Biochemist: The target is the antirestriction protein ArdA from Propionibacterium, possibly a single domain of it: MNPSYFRIKLARDEALERLCAWNKRPIREEIEVEYAKAVSVAVDENGLWKGVCLYVYENAGWTVFEELSGYHSFVDAEDWKAFAGDDSLVVAGYDEALLSAEFVVIENGTLVKNFTEIEDTPEKNVNQGTGFDEISSWVDVASFVDDDDLAYSGDGAVVIL

The starting design is a 91-residue minibinder: MLAKFVRKLLKRMYPNAGEFSDELIDAFVELVDYARSKKGKDEERLRRYIEEVVRLAFESGLSPEEILDVFLHFRFDSEVIEELRRVLEEQ

A model of the two together, with the target as the first chain:
């Protein structure tokens, strides 16, 4: 199992516009659906992702993008800075089977934490930043994800790019 | 860690269901660990893990469609999903 999401402190419509500009792809489908049905509407009759698929909702002033197809996993911090612009962003994800995780925090456009741990490519490991010193392993990222009340909660829409 | 996330996911998917048993959560964790193992997989063992999860999920009141949706959310590969479909058809 590999939880993965990013959340940006912007209203939903503005965050989606930012996402489309960053990906250089328009939204092809937007399907309001309860979370339990999100994956079933995001795949075709052969079980293949219909595109770049995310589950999207607002929570406490943040727009949360949960990865369905996994397109944005392990994107470089410079690319996340481009997405964040002058805004605040949290990127978090881990895979217990692969002993891997990513964790990026940008506060009002300033990179505060950049963490990557990947068992199979340890030369790509990164641990930099002026905050979040408690994040030093994939286990710490998993704890952050499990405790993030803004993520993996509530209903929203499947967005396909 | 996995067990806590499994409970969080199930509660999010089915918020009106009652509490899911520790036995179901443990069985699902065992299936996830087996299915994602780097070791070679034995189809007979895979089926037995799936059968235990299905049995416990039915006891928790989940329908075949709900069980399939849960498996889809855990991103099991097509081999696991097809084996699940076969198990559900035999019920």
């Amino acid at each position: 199992m590999n939880p993965s999401y990013f959340r940006i402190k912007l209203a939903r419509d503005e965050a989606l516009e930012r996402l489309c500009a960053w990906n250089k792809r328009p939204i092809r489908e937007e399907i309001e659906v309860e979370y339990a049905k999100a994956v079933s509407v995001a795949v075709d009759e052969n079980g293949l992702w219909k595109g770049v698929c995310l589950y999207v909702y607002e929570n406490a002033g943040w727009t949360v993008f949960e990865e369905l197809s996994g397109y944005h996993s392990f994107v470089d911090a410079e690319d996340w800075k481009a997405f964040a612009g002058d805004d605040s962003l949290v990127v978090a994800g881990y895979d217990e089977a692969l002993l891997s995780a990513e964790f990026v925090v940008i506060e009002n456009g300033t990179l505060v934490k950049n963490f990557t741990e990947i068992e199979d490519t340890p030369e790509k490991n990164v641990n930099q930043g002026t905050g979040f010193d408690e994040i030093s392993s994939w286990v710490d990222v998993a704890s952050f994800v499990d405790d993030d009340d803004l993520a993996y909660s509530g209903d929203g829409a499947v967005v396909i790019l | 860690m996995l067990a806590k996330f499994v409970r969080k996911l199930l509660k999010r998917m089915y918020p009106n269901a009652g509490e899911f048993s520790d036995e179901l959560i443990d069985a699902f964790v065992e299936l996830v660990d087996y299915a994602r193992s780097k070791k070679g997989k034995d189809e007979e063992r895979l089926r037995r893990y799936i059968e235990e999860v299905v049995r416990l999920a039915f006891e928790s009141g989940l329908s075949p469609e709900e069980i399939l949706d849960v498996f889809l959310h855990f991103r099991f590969d097509s081999e696991v999903i097809e084996e699940l479909r076969r198990v559900l058809e035999e019920q």

Where does it sit?

Structural biologist: Its first and fourth helices make most of the contacts. They meet the target's helical stretch from Y35 to S40, its N-terminus around M1, and the loop from Y152 to G154. All structures and binding effects here are computational estimates that experiments would have to confirm.

Biochemist: Each round changes one binder residue in the baseline, the best design so far. What does F74L do, in helix 4?

Structural biologist: Computed binding goes up, and this becomes the baseline. F74 packs against the target's M1, whereas leucine only grazes it. The smaller side chain may fit more easily, but the contacts don't explain the gain.

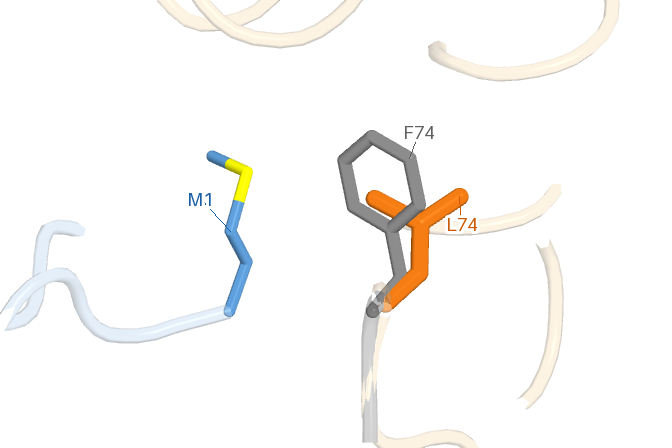
F74L beside target M1, with the old side chain in gray, the new one in orange and target residues in blue. Only one of the repeated predictions is pictured each time, with dashes for its possible hydrogen bonds; only those that persist from model to model count as bonds in the text.

Biochemist: And R36E, in helix 2?

Structural biologist: That is a predicted loss. Like arginine, glutamate hydrogen-bonds to the backbone of target M1, and it also packs against M1 and A97. However, it brings a negative charge close to the target's D95, and repulsion may outweigh those contacts.

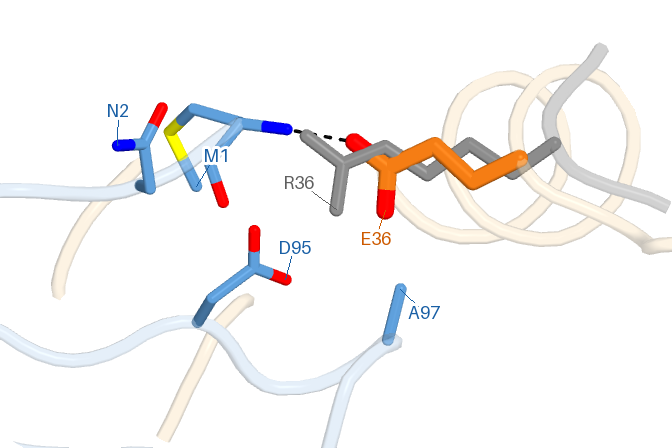
R36E with target M1, N2, D95 and A97.

Biochemist: What about a hydrophobic residue there, R36I?

Structural biologist: Predicted affinity is much lower. Isoleucine rests against target E96 and A97, but its side chain cannot replace the hydrogen bond to M1. This acidic loop probably makes a poor neighbor for a purely nonpolar group.

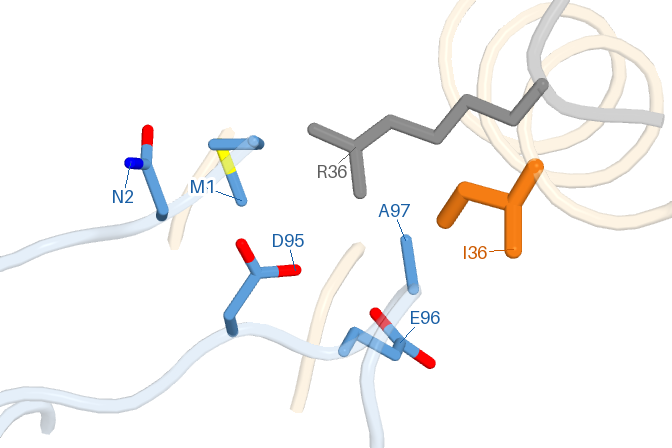
R36I with target M1, D95, E96 and A97.

Biochemist: How does R12D fare, in helix 1?

Structural biologist: It brings a large predicted loss, with no reliable binding pose. R12 lies against target Y35, Y152 and S153, forms a salt bridge with E66 and hydrogen-bonds to the G154 backbone. Aspartate is shorter and would probably be repelled by E66.

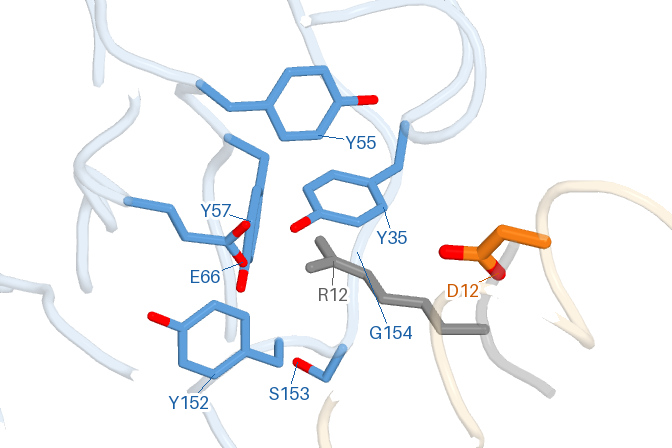
R12D with target Y35, E66, Y152, S153 and G154.

Biochemist: What happens with L2M, at the start of that helix?

Structural biologist: Computed binding is essentially unchanged. Leucine just brushes target E96, while the methionine variant makes a backbone hydrogen bond to it. That brings no clear benefit, so the baseline keeps leucine.

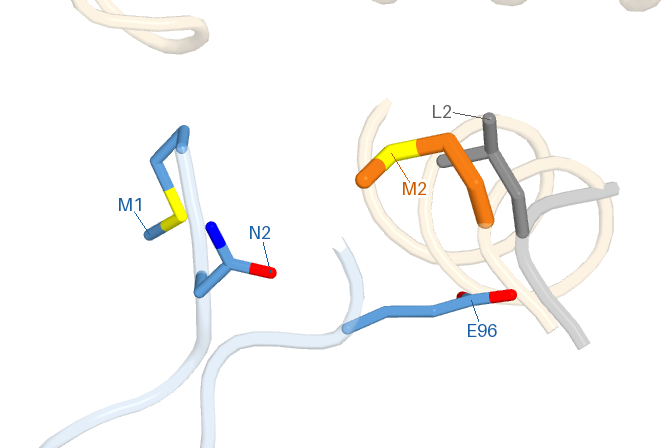
L2M with target M1, N2 and E96.

Biochemist: Back at position 36, what does R36W do?

Structural biologist: It is predicted to impair binding severely. Tryptophan packs against target M1, but arginine's hydrogen bond is gone. As with isoleucine, the binder's K4 also loses its salt bridge to target D146, and its L72 loses contact with target S40. A hydrophobic group here may unsettle the wider interface.

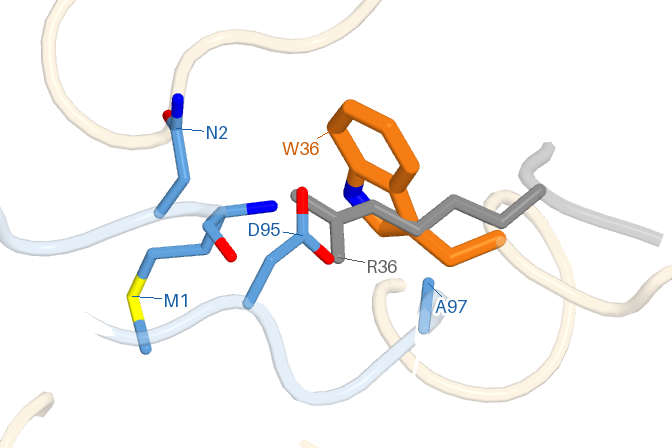
R36W with target M1, N2, D95 and A97.

Biochemist: And R75W, in the loop after helix 4?

Structural biologist: That is computed to be unfavorable. Arginine lies against target W49. Tryptophan instead touches target M1, N2, E67 and L68, and hydrogen-bonds to the L68 backbone. The broader contact apparently doesn't make up for leaving W49, whose aromatic ring is a natural partner for arginine.

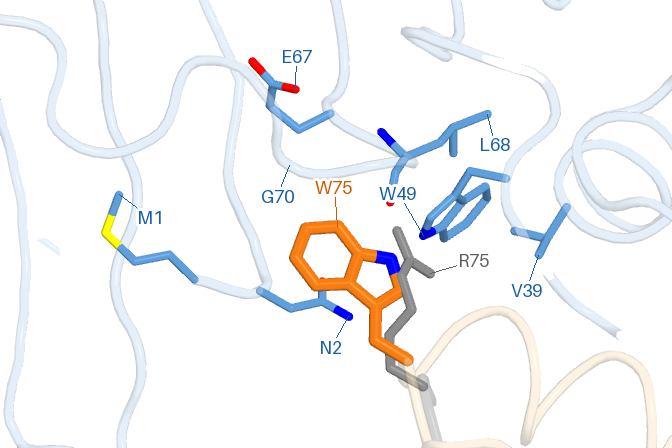
R75W with target M1, N2, W49, E67 and L68.

Biochemist: How about L72I, in helix 4?

Structural biologist: Computed binding goes down sharply. Leucine covers target V39 and S40, while isoleucine reaches only V39. The binder's Y14 and D69 also lose their packing against target A36 and K37, respectively. Isoleucine branches closer to the backbone, which may spoil the fit between the helices.

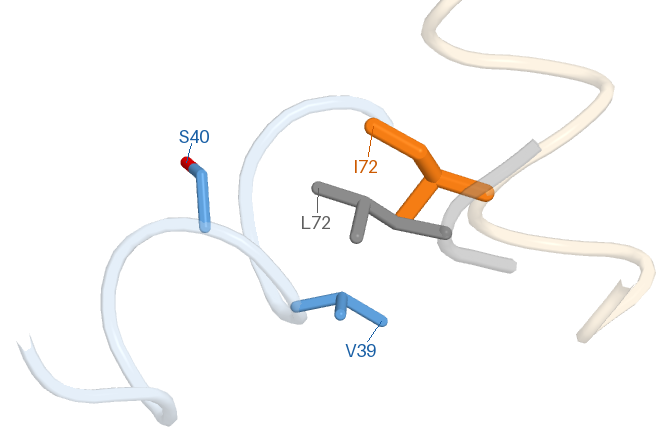
L72I with target V39 and S40.

Biochemist: What does R36D give?

Structural biologist: Predicted affinity is lower. Aspartate touches target A97 and loses the hydrogen bond to M1, and its charge probably suits the acidic loop poorly. Still, both acids cost less than isoleucine or tryptophan, which suggests that polarity matters here as well as charge.

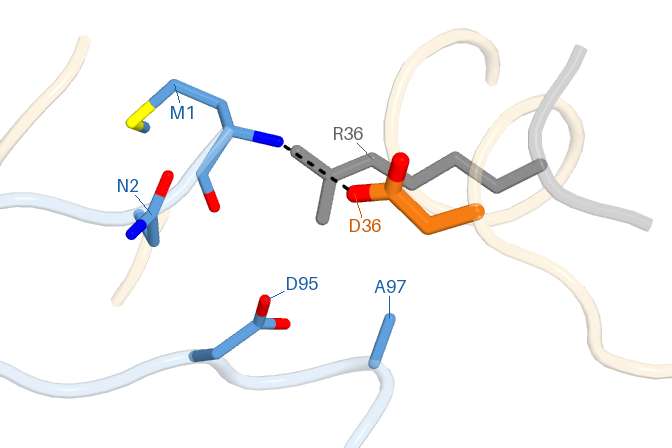
R36D with target M1, N2, D95 and A97.

Biochemist: And R12N?

Structural biologist: Predicted affinity stays about the same, so arginine remains. Asparagine gives up the salt bridge to target E66, but keeps the packing against Y35, Y152 and S153 and hydrogen-bonds to the backbones of Y152 and G154. The salt bridge therefore looks replaceable. Unlike the similarly sized aspartate, asparagine can donate hydrogen bonds and carries no negative charge.

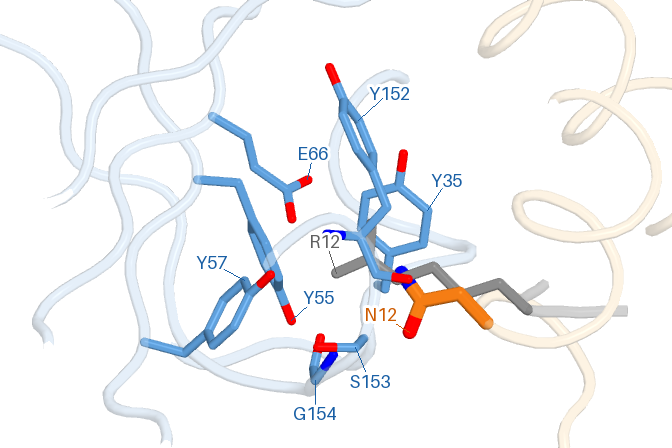
R12N with target Y35, E66, Y152, S153 and G154.

Biochemist: What comes of L74Q?

Structural biologist: It is predicted to impair binding. Where leucine makes only glancing contact with target M1, glutamine packs against it and hydrogen-bonds to its backbone. Both phenylalanine and glutamine engage M1 more than leucine does, yet fare worse. Perhaps a modest nonpolar side chain suits the binder's own packing here.

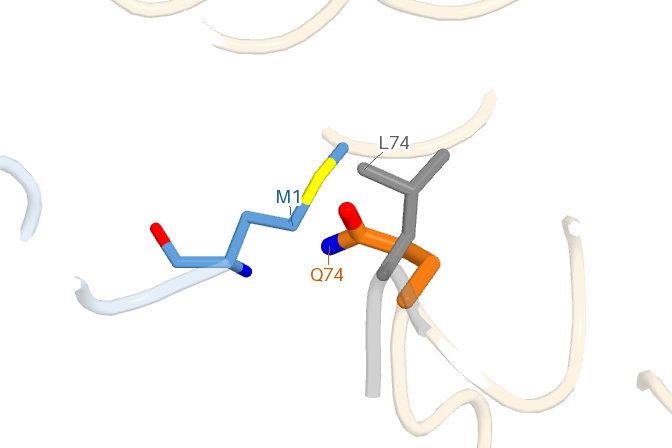
L74Q beside target M1.

Biochemist: What about F5R, in helix 1?

Structural biologist: That is a predicted gain, and it joins F74L in the baseline. Phenylalanine packs against target M1 and P3. Arginine keeps M1, leaves P3 and reaches Y94 and E96, forming a salt bridge with E96. Its long chain can still pack while its charged tip complements the acidic loop, which plausibly explains the gain.

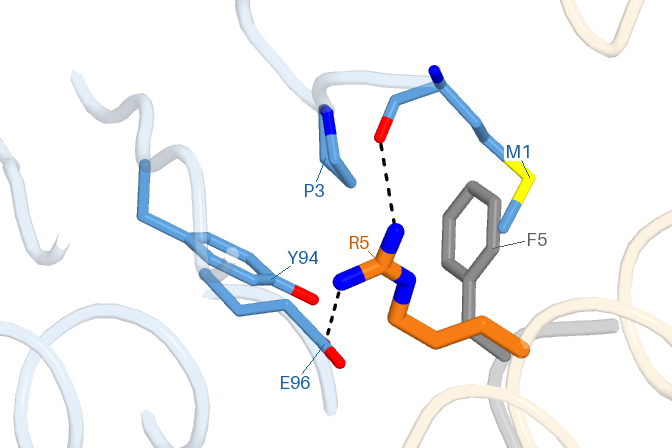
F5R with target M1, P3, Y94 and E96.

Biochemist: Does Y34F, in helix 2, change anything?

Structural biologist: It is computed to be about neutral and isn't kept. Neither ring makes lasting contact with the target, so the hydroxyl has no evident role at the interface.

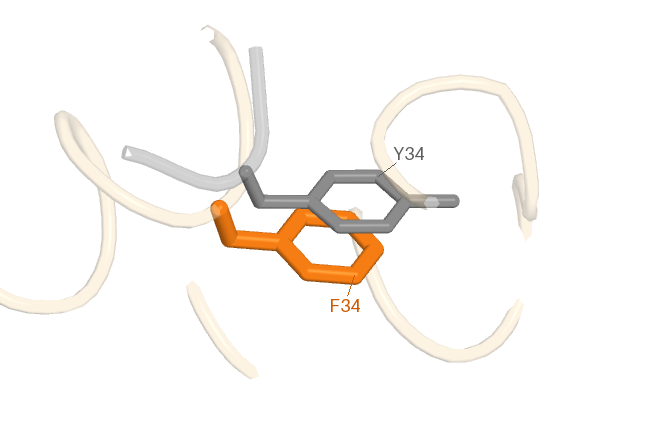
Y34F, with no target residue near enough to be drawn.

Biochemist: How does R12F turn out?

Structural biologist: Computed binding drops steeply. The ring packs against target Y35, Y152, S153 and G154, but makes neither the salt bridge to E66 nor the hydrogen bond to G154. Since asparagine is tolerated and aspartate is not, the likely requirement is a side chain that donates hydrogen bonds to this loop's backbone.

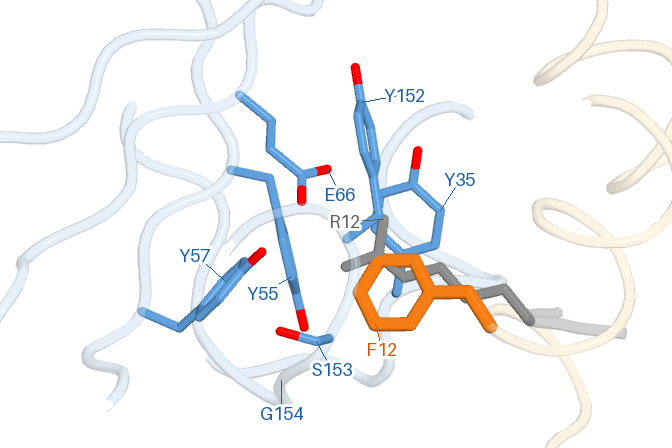
R12F with target Y35, E66, Y152, S153 and G154.

Biochemist: And L9R, one helical turn earlier?

Structural biologist: Predicted affinity is lower. Leucine packs against target Y35, and arginine does so too while adding a hydrogen bond to it. The charge gains no salt bridge, however, so the cost of partly burying it may exceed the value of that bond.

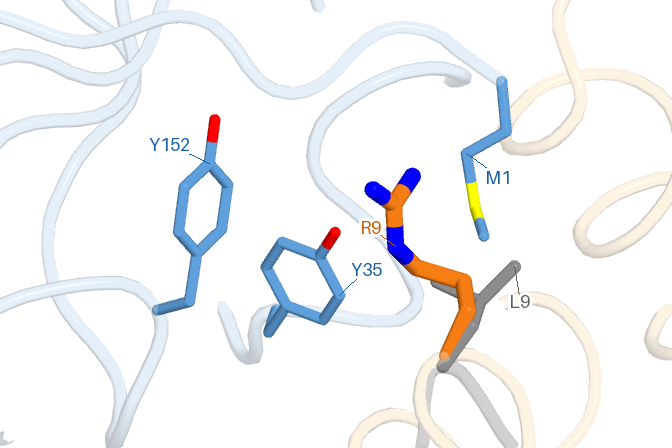
L9R with target M1, Y35 and Y152.

Biochemist: What does V32I do, in helix 2?

Structural biologist: There is no appreciable change in computed binding, and valine stays. Neither residue touches the target consistently, and the binder seems to accommodate the extra carbon.

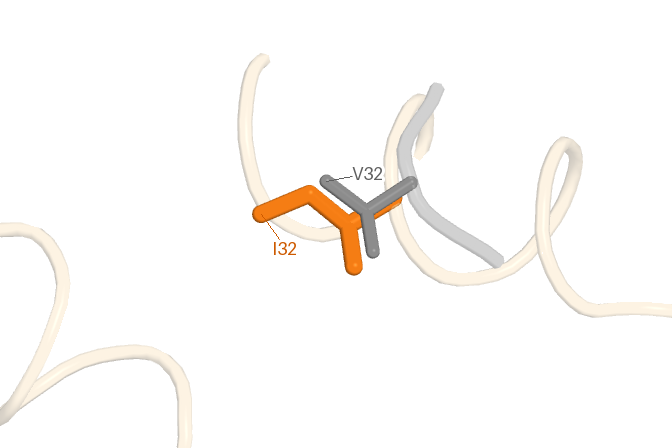
V32I, with no target residue close enough to be shown.

Biochemist: What about L2P?

Structural biologist: Predicted binding holds roughly level, so the baseline stands. Leucine skims target M1 and E96, whereas proline packs against E96. The binder's L9 and L74 lose their contacts with target Y35 and M1, respectively, at no evident net cost. Proline is often tolerated in a helix's first turn, which may apply here.

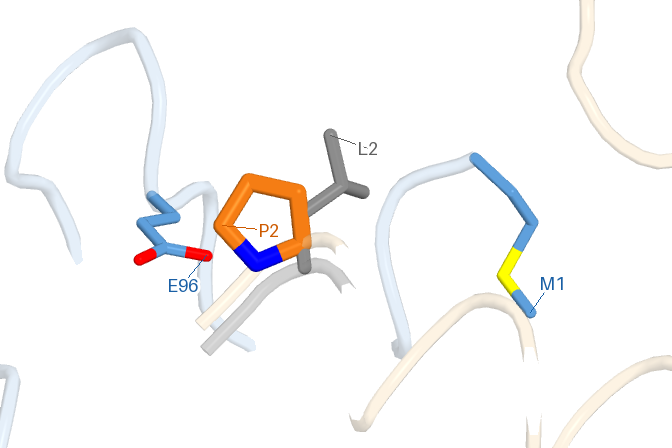
L2P with target M1 and E96.

Biochemist: And D69K, in helix 4?

Structural biologist: It is computed to be highly unfavorable, and no dependable pose emerges. Aspartate packs against target K37 and forms a salt bridge with it. Lysine would replace that attraction with repulsion between positive charges, which probably explains the loss.

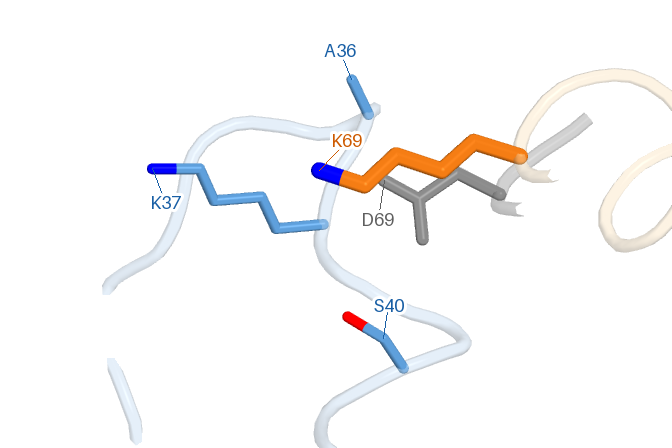
D69K with target A36, K37 and S40.

Biochemist: Which design comes out best overall?

Structural biologist: The one carrying F74L+F5R. Its predicted binding is far better than the starting design's, and its interface is modelled with confidence. Its sequence is: MLAKRVRKLLKRMYPNAGEFSDELIDAFVELVDYARSKKGKDEERLRRYIEEVVRLAFESGLSPEEILDVFLHLRFDSEVIEELRRVLEEQ

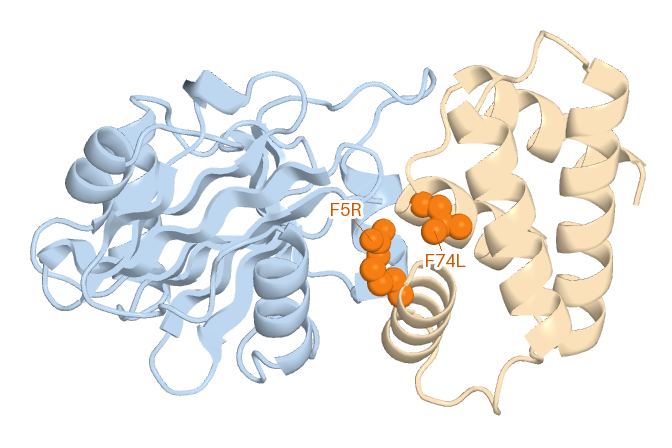
The whole final complex, with the target in pale blue, the binder in pale orange and the side chains that differ from the start as orange spheres.

Biochemist: So what does this target want from a binder?

Structural biologist: The predictions favor close packing along the target's Y35 to S40 stretch. The binder supplies this through L9, M13, Y14, L72 and H73, with H73 also hydrogen-bonding to the backbone of target Y35 and A36. Of these, only positions 9 and 72 are varied, and leucine is preferred at both.

Around that patch, the predictions favor matching charges locally. The binder's D69 and E65 pair with target K37, while its R5 pairs with target E96 and its K8 with target D146. Binder position 12 appears to need a hydrogen-bond donor, arginine or asparagine, for the target's Y152 to G154 loop. Arginine also does best among the residues tried at binder position 36, by the acidic loop, and at 75, against target W49. Leucine does best at 74, while positions 2, 32 and 34 tolerate the substitutions tried.

On the binder, the predictions argue most strongly against lysine at 69, aspartate or phenylalanine at 12, large hydrophobic residues at 36 and isoleucine at 72. They also disfavor acids at 36, and adding contacts for their own sake: R75W, L74Q and L9R each gain a hydrogen bond, yet each lowers computed binding.